User: The target is an SRPBCC domain-containing protein from Aureivirga, possibly a single domain of it: MKHIKTEIIIDSSAEKIWNILMDFKTYSIWNPFIVKINGIKKEGKKLKVKVQFKNGRKMNIRPTITEYEERRKLRWLGSLGVKGVFDGEHYFCLEPIEKEKTKFIHGEKFTGILVATAGKTLESARHSFEEMNLALKEKCENNG

The starting binder is a nanobody: EVQLVESGGGLVQAGGSLRLSCVASGITDPSLAMAWYRQPPGNERDWVATIADFGTAYADSVKGRFTVSRDNAKNTLYLQMNSLEPEDTATYYCWDGFYQIWGQGTLVTVSS

The two are predicted to dock like this:
């Protein structure tokens, strides 16, 4: 198992950040990594998620939501085709620091046969997570 | 619009070899990963092999005998199948991870 965890401090309330994160319709406008996402926001439901990597490669996944806590957490489990080859447990978590200051935690736990050979790809994924984190920060702080 | 077309199937004796191809047409965006699956007669579709930018993986039943590869310039996925056994008899399907589509399949029959 390999684990990528990134963090960023956003000068905004957890509620505002959550509203932007859960506004799936706007992802194609602001999010450089998750370029499309839709589905019912409820534990056990499947999402449709399109990701774009920096090398121009794209992937559609249909992950299952494993944890959903309003204004706090979204976690899902997805697979590259059949389960056991390359699986990812992707998560967003908000930790309020002050009323208008929140830590955004963005990570993924990777398991499966291909994880052992994916080291460089996982470092590229970290960069993509950080690009999303920065884009979210800008959207939250520039929309007042 | 986007289609996957498999070819290279046929009748082969046990111990023989075949090379399957899957040509993707209508592609505008490269996929991170593609895979081969197979459906033996009267059975469910089973995973065979996956190729991604960062490596390849094989089902235990084919490891060491089958090799997956692709030519991104030609939008073509390959499966080299060696030391074929009657249990390899199946319709082989190509799968694309970005478009989430399947080919029509190509039949491989391995006689004893």
């Amino acid at each position: 198992m390999k684990h990528i965890k990134t963090e960023i401090i956003i000068d905004s309330s957890a509620e505002k950040i959550w509203n932007i994160l859960m506004d799936f319709k706007t992802y194609s406008i602001w999010n450089p990594f998750i370029v499309k996402i839709n589905g019912i926001k409820k534990e056990g439901k499947k999402l449709k998620v399109k990701v774009q990597f920096k090398n121009g490669r794209k992937m559609n996944i249909r992950p299952t939501i494993t944890e959903y806590e309003e204004r706090r957490k979204l976690r899902w489990l997805g697979s590259l085709g059949v389960k056991g080859v390359f699986d990812g447990e992707h998560y967003f978590c908000l930790e309020p620091i002050e009323k208008e200051k929140t830590k955004f935690i963005h990570g993924e736990k990777f398991t499966g046969i291909l994880v052992a050979t994916a080291g460089k790809t996982l470092e590229s994924a970290r960069h993509s997570f950080e690009e999303m984190n920065l884009a979210l920060k800008e959207k939250c702080e520039n929309n007042g | 619009e986007v289609q996957l077309v498999e070819s290279g199937g046929g009748l082969v004796q046990a111990g023989g070899s075949l090379r399957l191809s899957c040509v993707a047409s209508g592609i505008t965006d490269p996929s991170l990963a593609m895979a081969w699956y197979r459906q033996p007669p009267g059975n469910e579709r089973d995973w065979v092999a996956t190729i991604a930018d960062f490596g390849t993986a094989y089902a235990d039943s084919v490891k060491g005998r089958f090799t997956v590869s692709r030519d991104n310039a030609k939008n073509t996925l390959y499966l080299q199948m060696n030391s074929l056994e009657p249990e390899d008899t199946a319709t082989y399907y190509c799968w694309d991870g970005f478009y989430q589509i399947w080919g029509q399949g190509t039949l491989v029959t391995v006689s004893s």

With each chain numbered sequentially, how does the nanobody sit?

Model: Its CDR1 and CDR3 form backbone hydrogen bonds with the target strand spanning Arg57 to Asn60. CDR2 meets a hydrophobic patch around target Phe86, Leu114 and Ala118, while framework residues cover target Val82 and Val85. All structures and binding changes here are computed predictions, unconfirmed by measurement.

User: With that design as the reference, what does Ser31Lys/Ala33His/Asp53Phe do?

Model: Predicted affinity decreases sharply, and the mutant cannot be placed reliably. In the reference, CDR1's Ser31 and CDR2's Asp53 engage target Arg57, while Ala33 touches target Leu80. Adding a positive charge and removing a negative one near that arginine may be unfavorable.

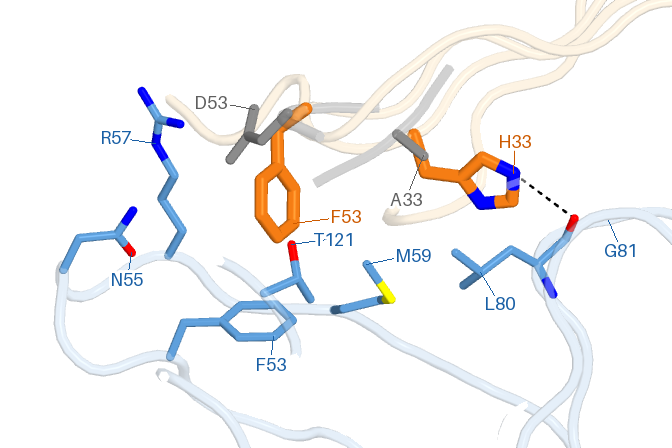
Asp53Phe and Ala33His near target Arg57 and Leu80, with old side chains gray, new ones orange and target residues blue. Only one of the repeated predictions is pictured each time, with dashes for its possible hydrogen bonds; some don't hold up in repeat predictions, and the text doesn't count them.

User: What about Asp53Asn?

Model: It is predicted to impair binding. Aspartate forms a salt bridge with target Arg57 and a hydrogen bond with target Asn55. Asparagine, similarly shaped but neutral, holds neither, suggesting that the charge matters.

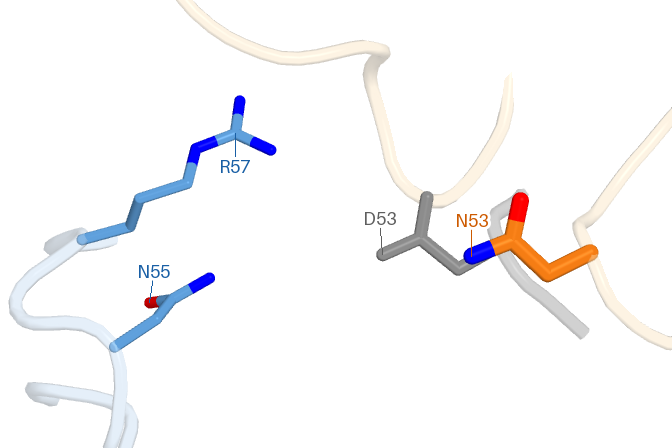
Asp53Asn beside target Asn55 and Arg57.

User: And Pro30Gly/Ala33Asn/Phe54Ala?

Model: Predicted affinity drops steeply, with no dependable model of the complex. The replacements remove the CDR1 proline lying against target Arg57, put a polar group by target Leu80, and strip CDR2's ring from the hydrophobic patch. Any could contribute.

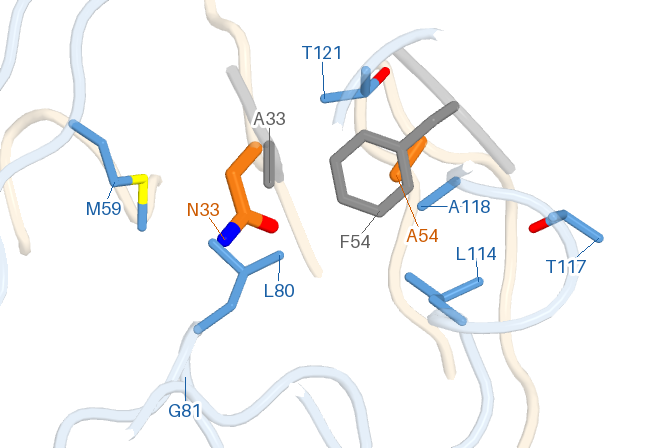
Phe54Ala and Ala33Asn overlaid on the reference pose, near target Leu114 and Leu80.

User: How does Ala57Val fare in CDR2?

Model: Predicted affinity decreases. Valine keeps alanine's contacts with target Ile113 and Leu114 and adds Val85, but the binder's Asp29 loses its salt bridge to target Lys58. The extra bulk may nudge the nanobody out of position.

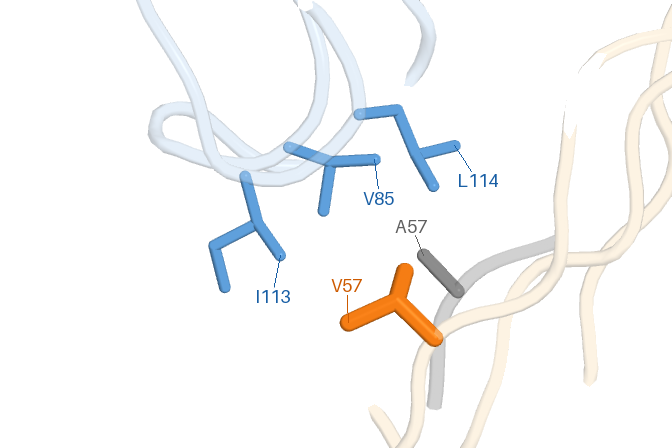
Ala57Val among target Val85, Ile113 and Leu114.

User: What does Asp53Phe do alone?

Model: It is predicted to impair binding severely. The ring rests on target Thr121, abandoning Asn55 and Arg57, and the binder's Asp29 salt bridge also disappears. New hydrophobic contacts elsewhere apparently cannot compensate.

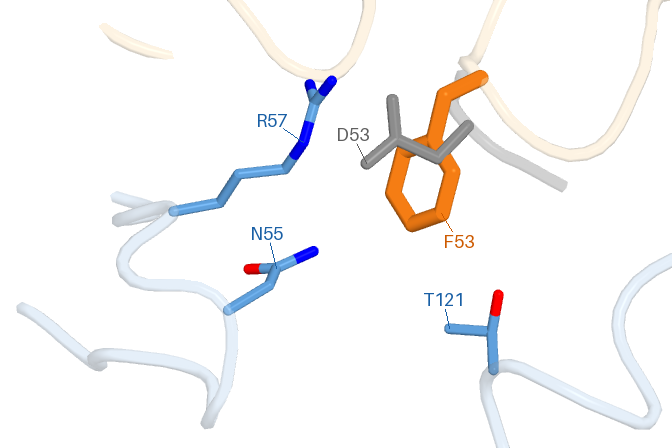
Asp53Phe with target Asn55, Arg57 and Thr121.

User: And Leu32Phe/Gly97Asn/Phe98Tyr?

Model: This mutant is predicted to improve binding and becomes the reference. In CDR1, Phe32 keeps leucine's contacts with target Phe53 and Met59, trading Arg57 for Leu80 and Thr121, so it may fill that hydrophobic space better. In CDR3, Asn97 hydrogen-bonds to the target's Asn60 backbone and adds contact with Leu80, while Tyr98 stays against target Lys50, Lys58 and Met59. Their separate contributions are unknown.

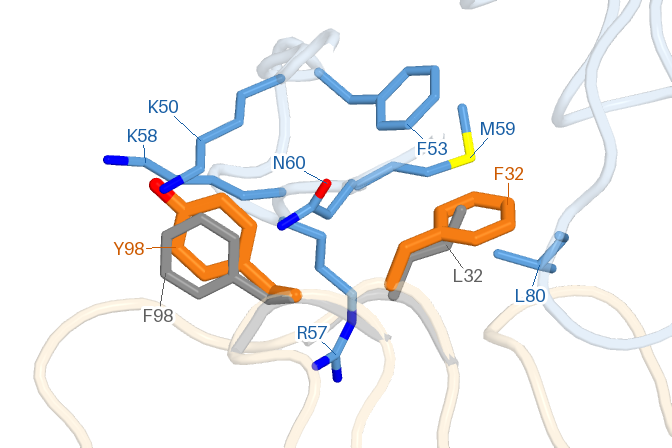
Leu32Phe and Phe98Tyr around target Phe53, Lys58 and Met59.

User: What happens with Phe32Leu/Thr50Trp/Phe54Gln?

Model: Predicted affinity falls substantially. Leu32 gives up target Phe53 and Thr121, and Gln54 loses target Phe86. In CDR2, Trp50 leaves threonine's partner, target Val85, for Leu80, Gly81 and Leu114. Losing both phenyl rings plausibly weakens the packing, though tryptophan's bulk may also interfere.

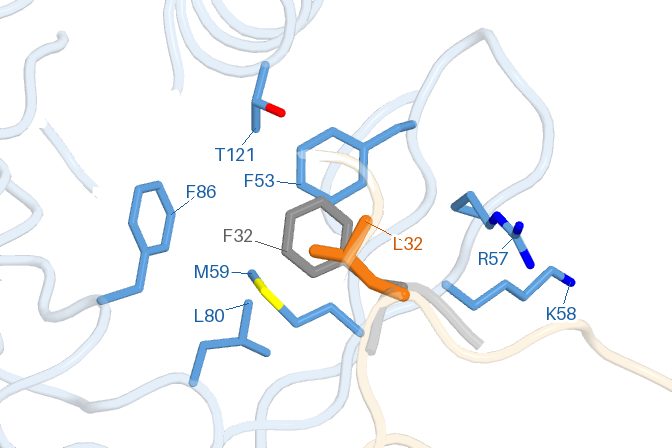
Phe32Leu near target Phe53, Met59 and Leu80.

User: And Asp53Glu/Thr56Val/Ala57Pro, all in CDR2?

Model: The mutant is predicted to impair binding greatly, and the nanobody shifts. Glu53 keeps the charge yet only grazes target Arg57, Val56 loses threonine's faint contact with target Leu114, and Pro57 loses target Ile113. Side-chain length or proline's backbone constraint could be responsible.

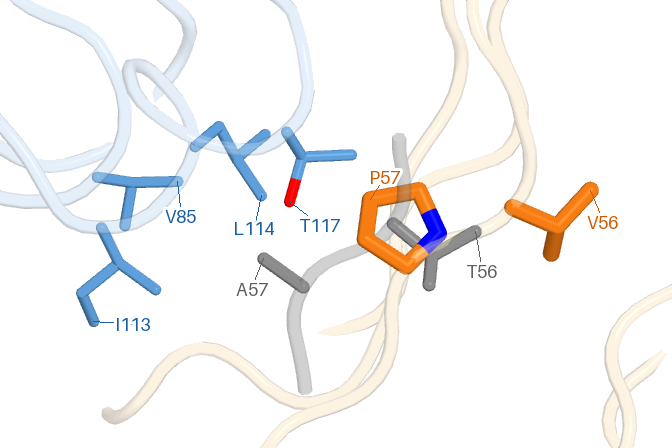
Ala57Pro and Thr56Val near target Ile113 and Leu114.

User: What about Ser31Asp/Thr50Trp/Ala57Trp?

Model: Predicted affinity decreases drastically, and no trustworthy arrangement emerges. Two tryptophans may crowd the space where small residues met target Val85, Ile113 and Leu114. The effect of aspartate near target Arg57 cannot be separated out.

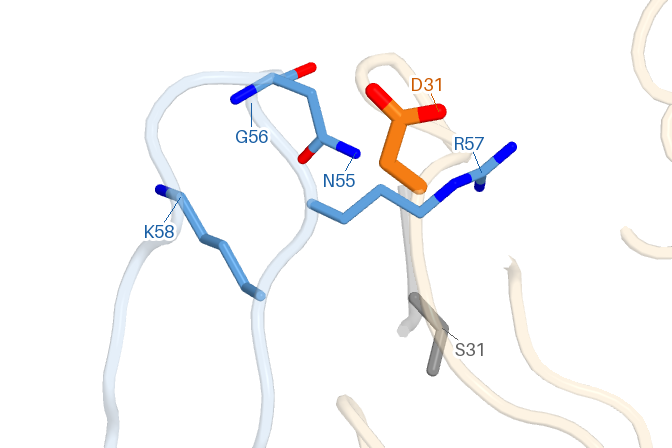
Ser31Asp overlaid on the reference pose, near target Arg57 and Lys58.

User: And Ser31Thr?

Model: Predicted binding is essentially unchanged, so the reference stays. Threonine merely brushes target Arg57 and Lys58, losing the backbone hydrogen bond that position 31 made to Arg57. That bond seems dispensable.

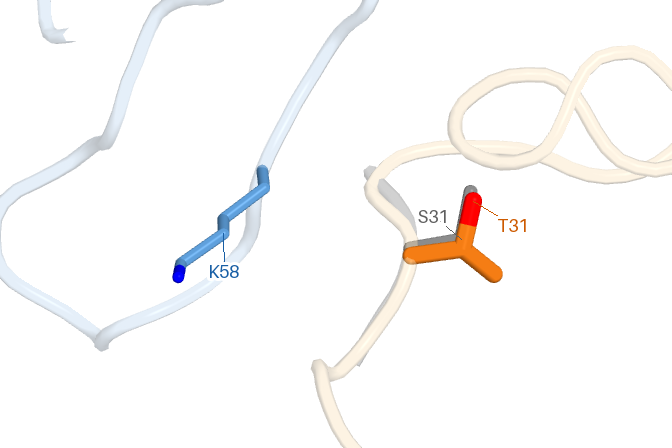
Ser31Thr beside target Lys58.

User: How about Gly55Met/Thr56Phe/Asn97Leu?

Model: Predicted affinity decreases. In CDR2, Met55 reaches the hydrophobic patch and Phe56 meets target Thr117, where their predecessors made only glancing contact. However, Leu97 loses the hydrogen bond to target Asn60, and the binder's Trp47 and Thr50 stop packing against target Val82 and Val85, respectively. These losses may outweigh the gains.

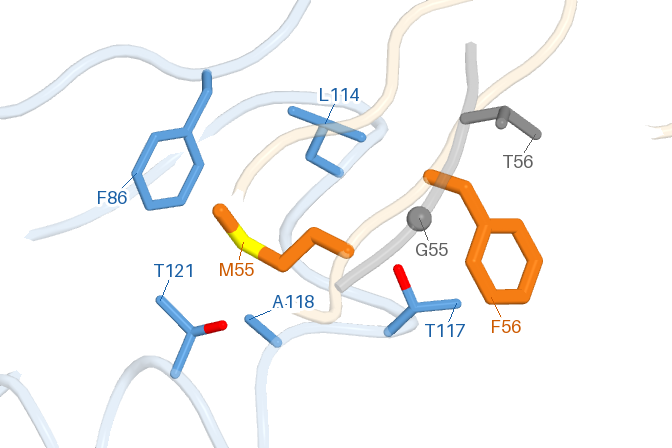
Gly55Met and Thr56Phe near target Phe86, Leu114 and Thr117.

User: What does Ala33Gly/Phe54Arg/Gln100Asn do?

Model: It is predicted to impair binding heavily, leaving the pose uncertain. Arginine brings charge to the hydrophobic patch, a plausible cause, but the mutant also removes the methyl against target Leu80 and shortens the CDR3 residue touching target Asn60.

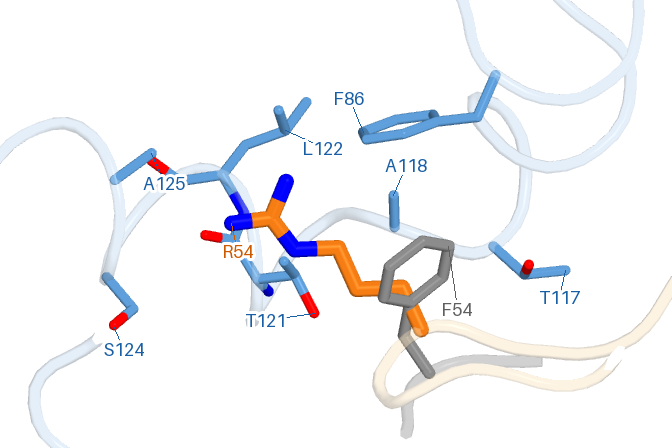
Phe54Arg overlaid on the reference pose, near target Phe86, Ala118 and Thr121.

User: And Phe32Trp/Asp53Gly/Asn97Val?

Model: Predicted affinity plunges, with no credible placement. Glycine cannot form the salt bridge to target Arg57, valine's side chain cannot hydrogen-bond to target Asn60, and tryptophan might overfill the space by target Met59.

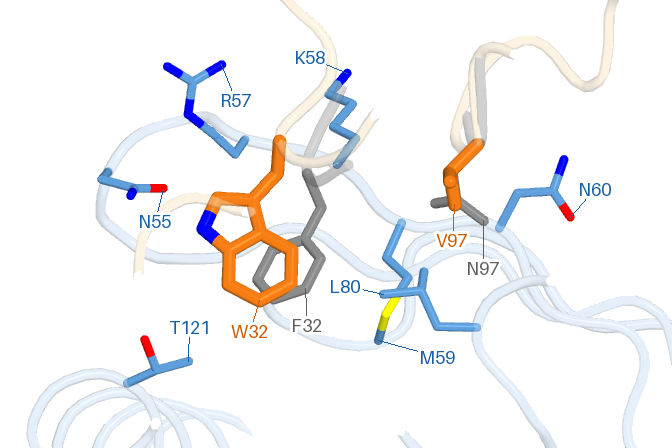
Phe32Trp and Asn97Val overlaid on the reference pose, near target Met59, Asn60 and Leu80.

User: What about Asp29Gln/Thr50Ile/Gln100Ser?

Model: Predicted affinity stays about level, and the reference is kept. In CDR1, Gln29 loses the salt bridge to target Lys58. Ile50 moves from target Val85 to Leu80, and Ser100 hydrogen-bonds to target Asn60. Gains may offset losses, which include CDR1's backbone bonds to Lys58.

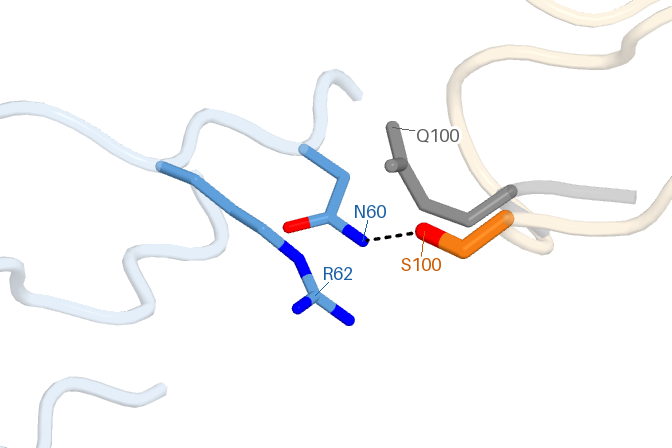
Gln100Ser near target Asn60 and Arg62.

User: And Phe54Trp?

Model: Predicted affinity increases, making this the reference. Tryptophan keeps phenylalanine's contacts with target Phe86, Leu114, Ala118 and Thr121, packs against Thr117, and hydrogen-bonds to the Leu114 backbone. The patch seems to suit a broader ring carrying a hydrogen-bond donor.

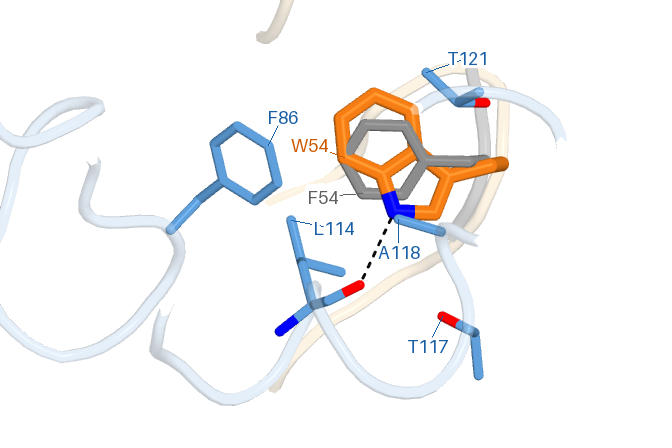
Phe54Trp among target Phe86, Leu114, Thr117, Ala118 and Thr121.

User: How does Asn97Met fare?

Model: It is predicted to impair binding markedly. Methionine touches target Met59 and Leu80 but loses the hydrogen bond to the Asn60 backbone, and CDR1's backbone bonds to target Lys58 vanish too. Asparagine probably helps keep the binder aligned on this strand.

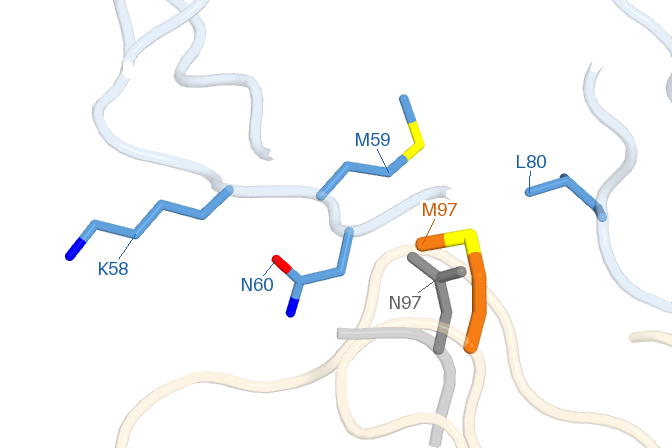
Asn97Met near target Met59, Asn60 and Leu80.

User: And Met34Gln/Thr56Ser/Gln100Asp?

Model: The mutant is predicted to improve binding and becomes the reference. Asp100 exchanges glutamine's contacts with target Asn60 for a salt bridge to target Arg62. CDR1's position 34 has no lasting target contact before or after, and Ser56 skims target Leu114 as threonine did. The salt bridge is a plausible explanation, though no mutant isolates it.

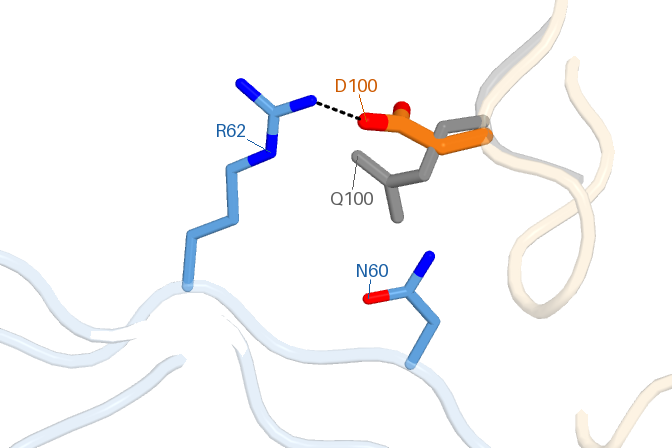
Gln100Asp beside target Asn60 and Arg62.

User: What about Ala57Phe?

Model: Predicted affinity decreases sharply. The ring keeps target Leu114 but loses Ile113, while the binder's Tyr37 and Thr50 lose their links to target Val82 and Val85. As with valine, there appears to be too little room.

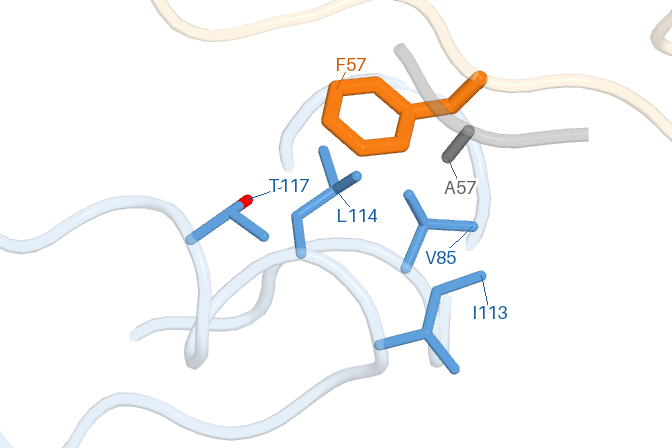
Ala57Phe near target Val85, Ile113 and Leu114.

User: Which design is best overall?

Model: The one carrying Leu32Phe/Met34Gln/Phe54Trp/Thr56Ser/Gly97Asn/Phe98Tyr/Gln100Asp, which has a confidently modelled interface and is predicted to bind far better than the start: EVQLVESGGGLVQAGGSLRLSCVASGITDPSFAQAWYRQPPGNERDWVATIADWGSAYADSVKGRFTVSRDNAKNTLYLQMNSLEPEDTATYYCWDNYYDIWGQGTLVTVSS

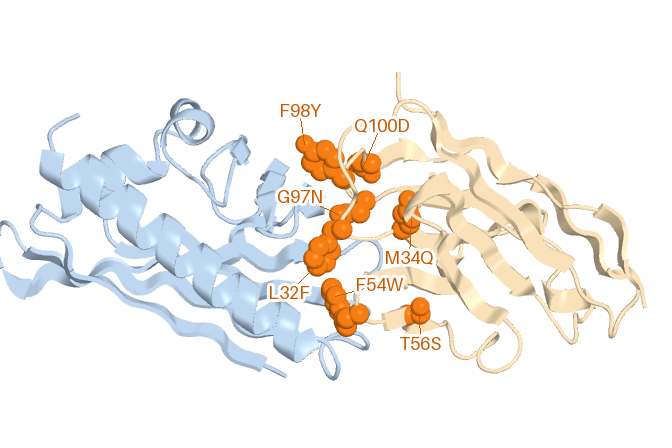
The final complex, with the target pale blue, the binder pale orange and changed side chains as orange spheres.

User: What does this target want from a binder?

Model: The predictions favor aromatic packing held in place by polar contacts. Binder Trp54 covers the patch around target Phe86 and Leu114, Phe32 sits among target Phe53, Met59 and Leu80, and Tyr98 lies along target Lys50 and Lys58. Asn97 and the CDR1 backbone hydrogen-bond to the target's strand. Aspartate suits position 53, facing target Arg57, and probably position 100, facing target Arg62. Position 57 does best as alanine, while position 31 tolerates threonine.

The predictions disfavor neutralizing Asp53, enlarging Ala57 and making position 97 hydrophobic. Small or polar residues at 54 and tryptophan at 50 also look risky, though they appear only alongside other replacements.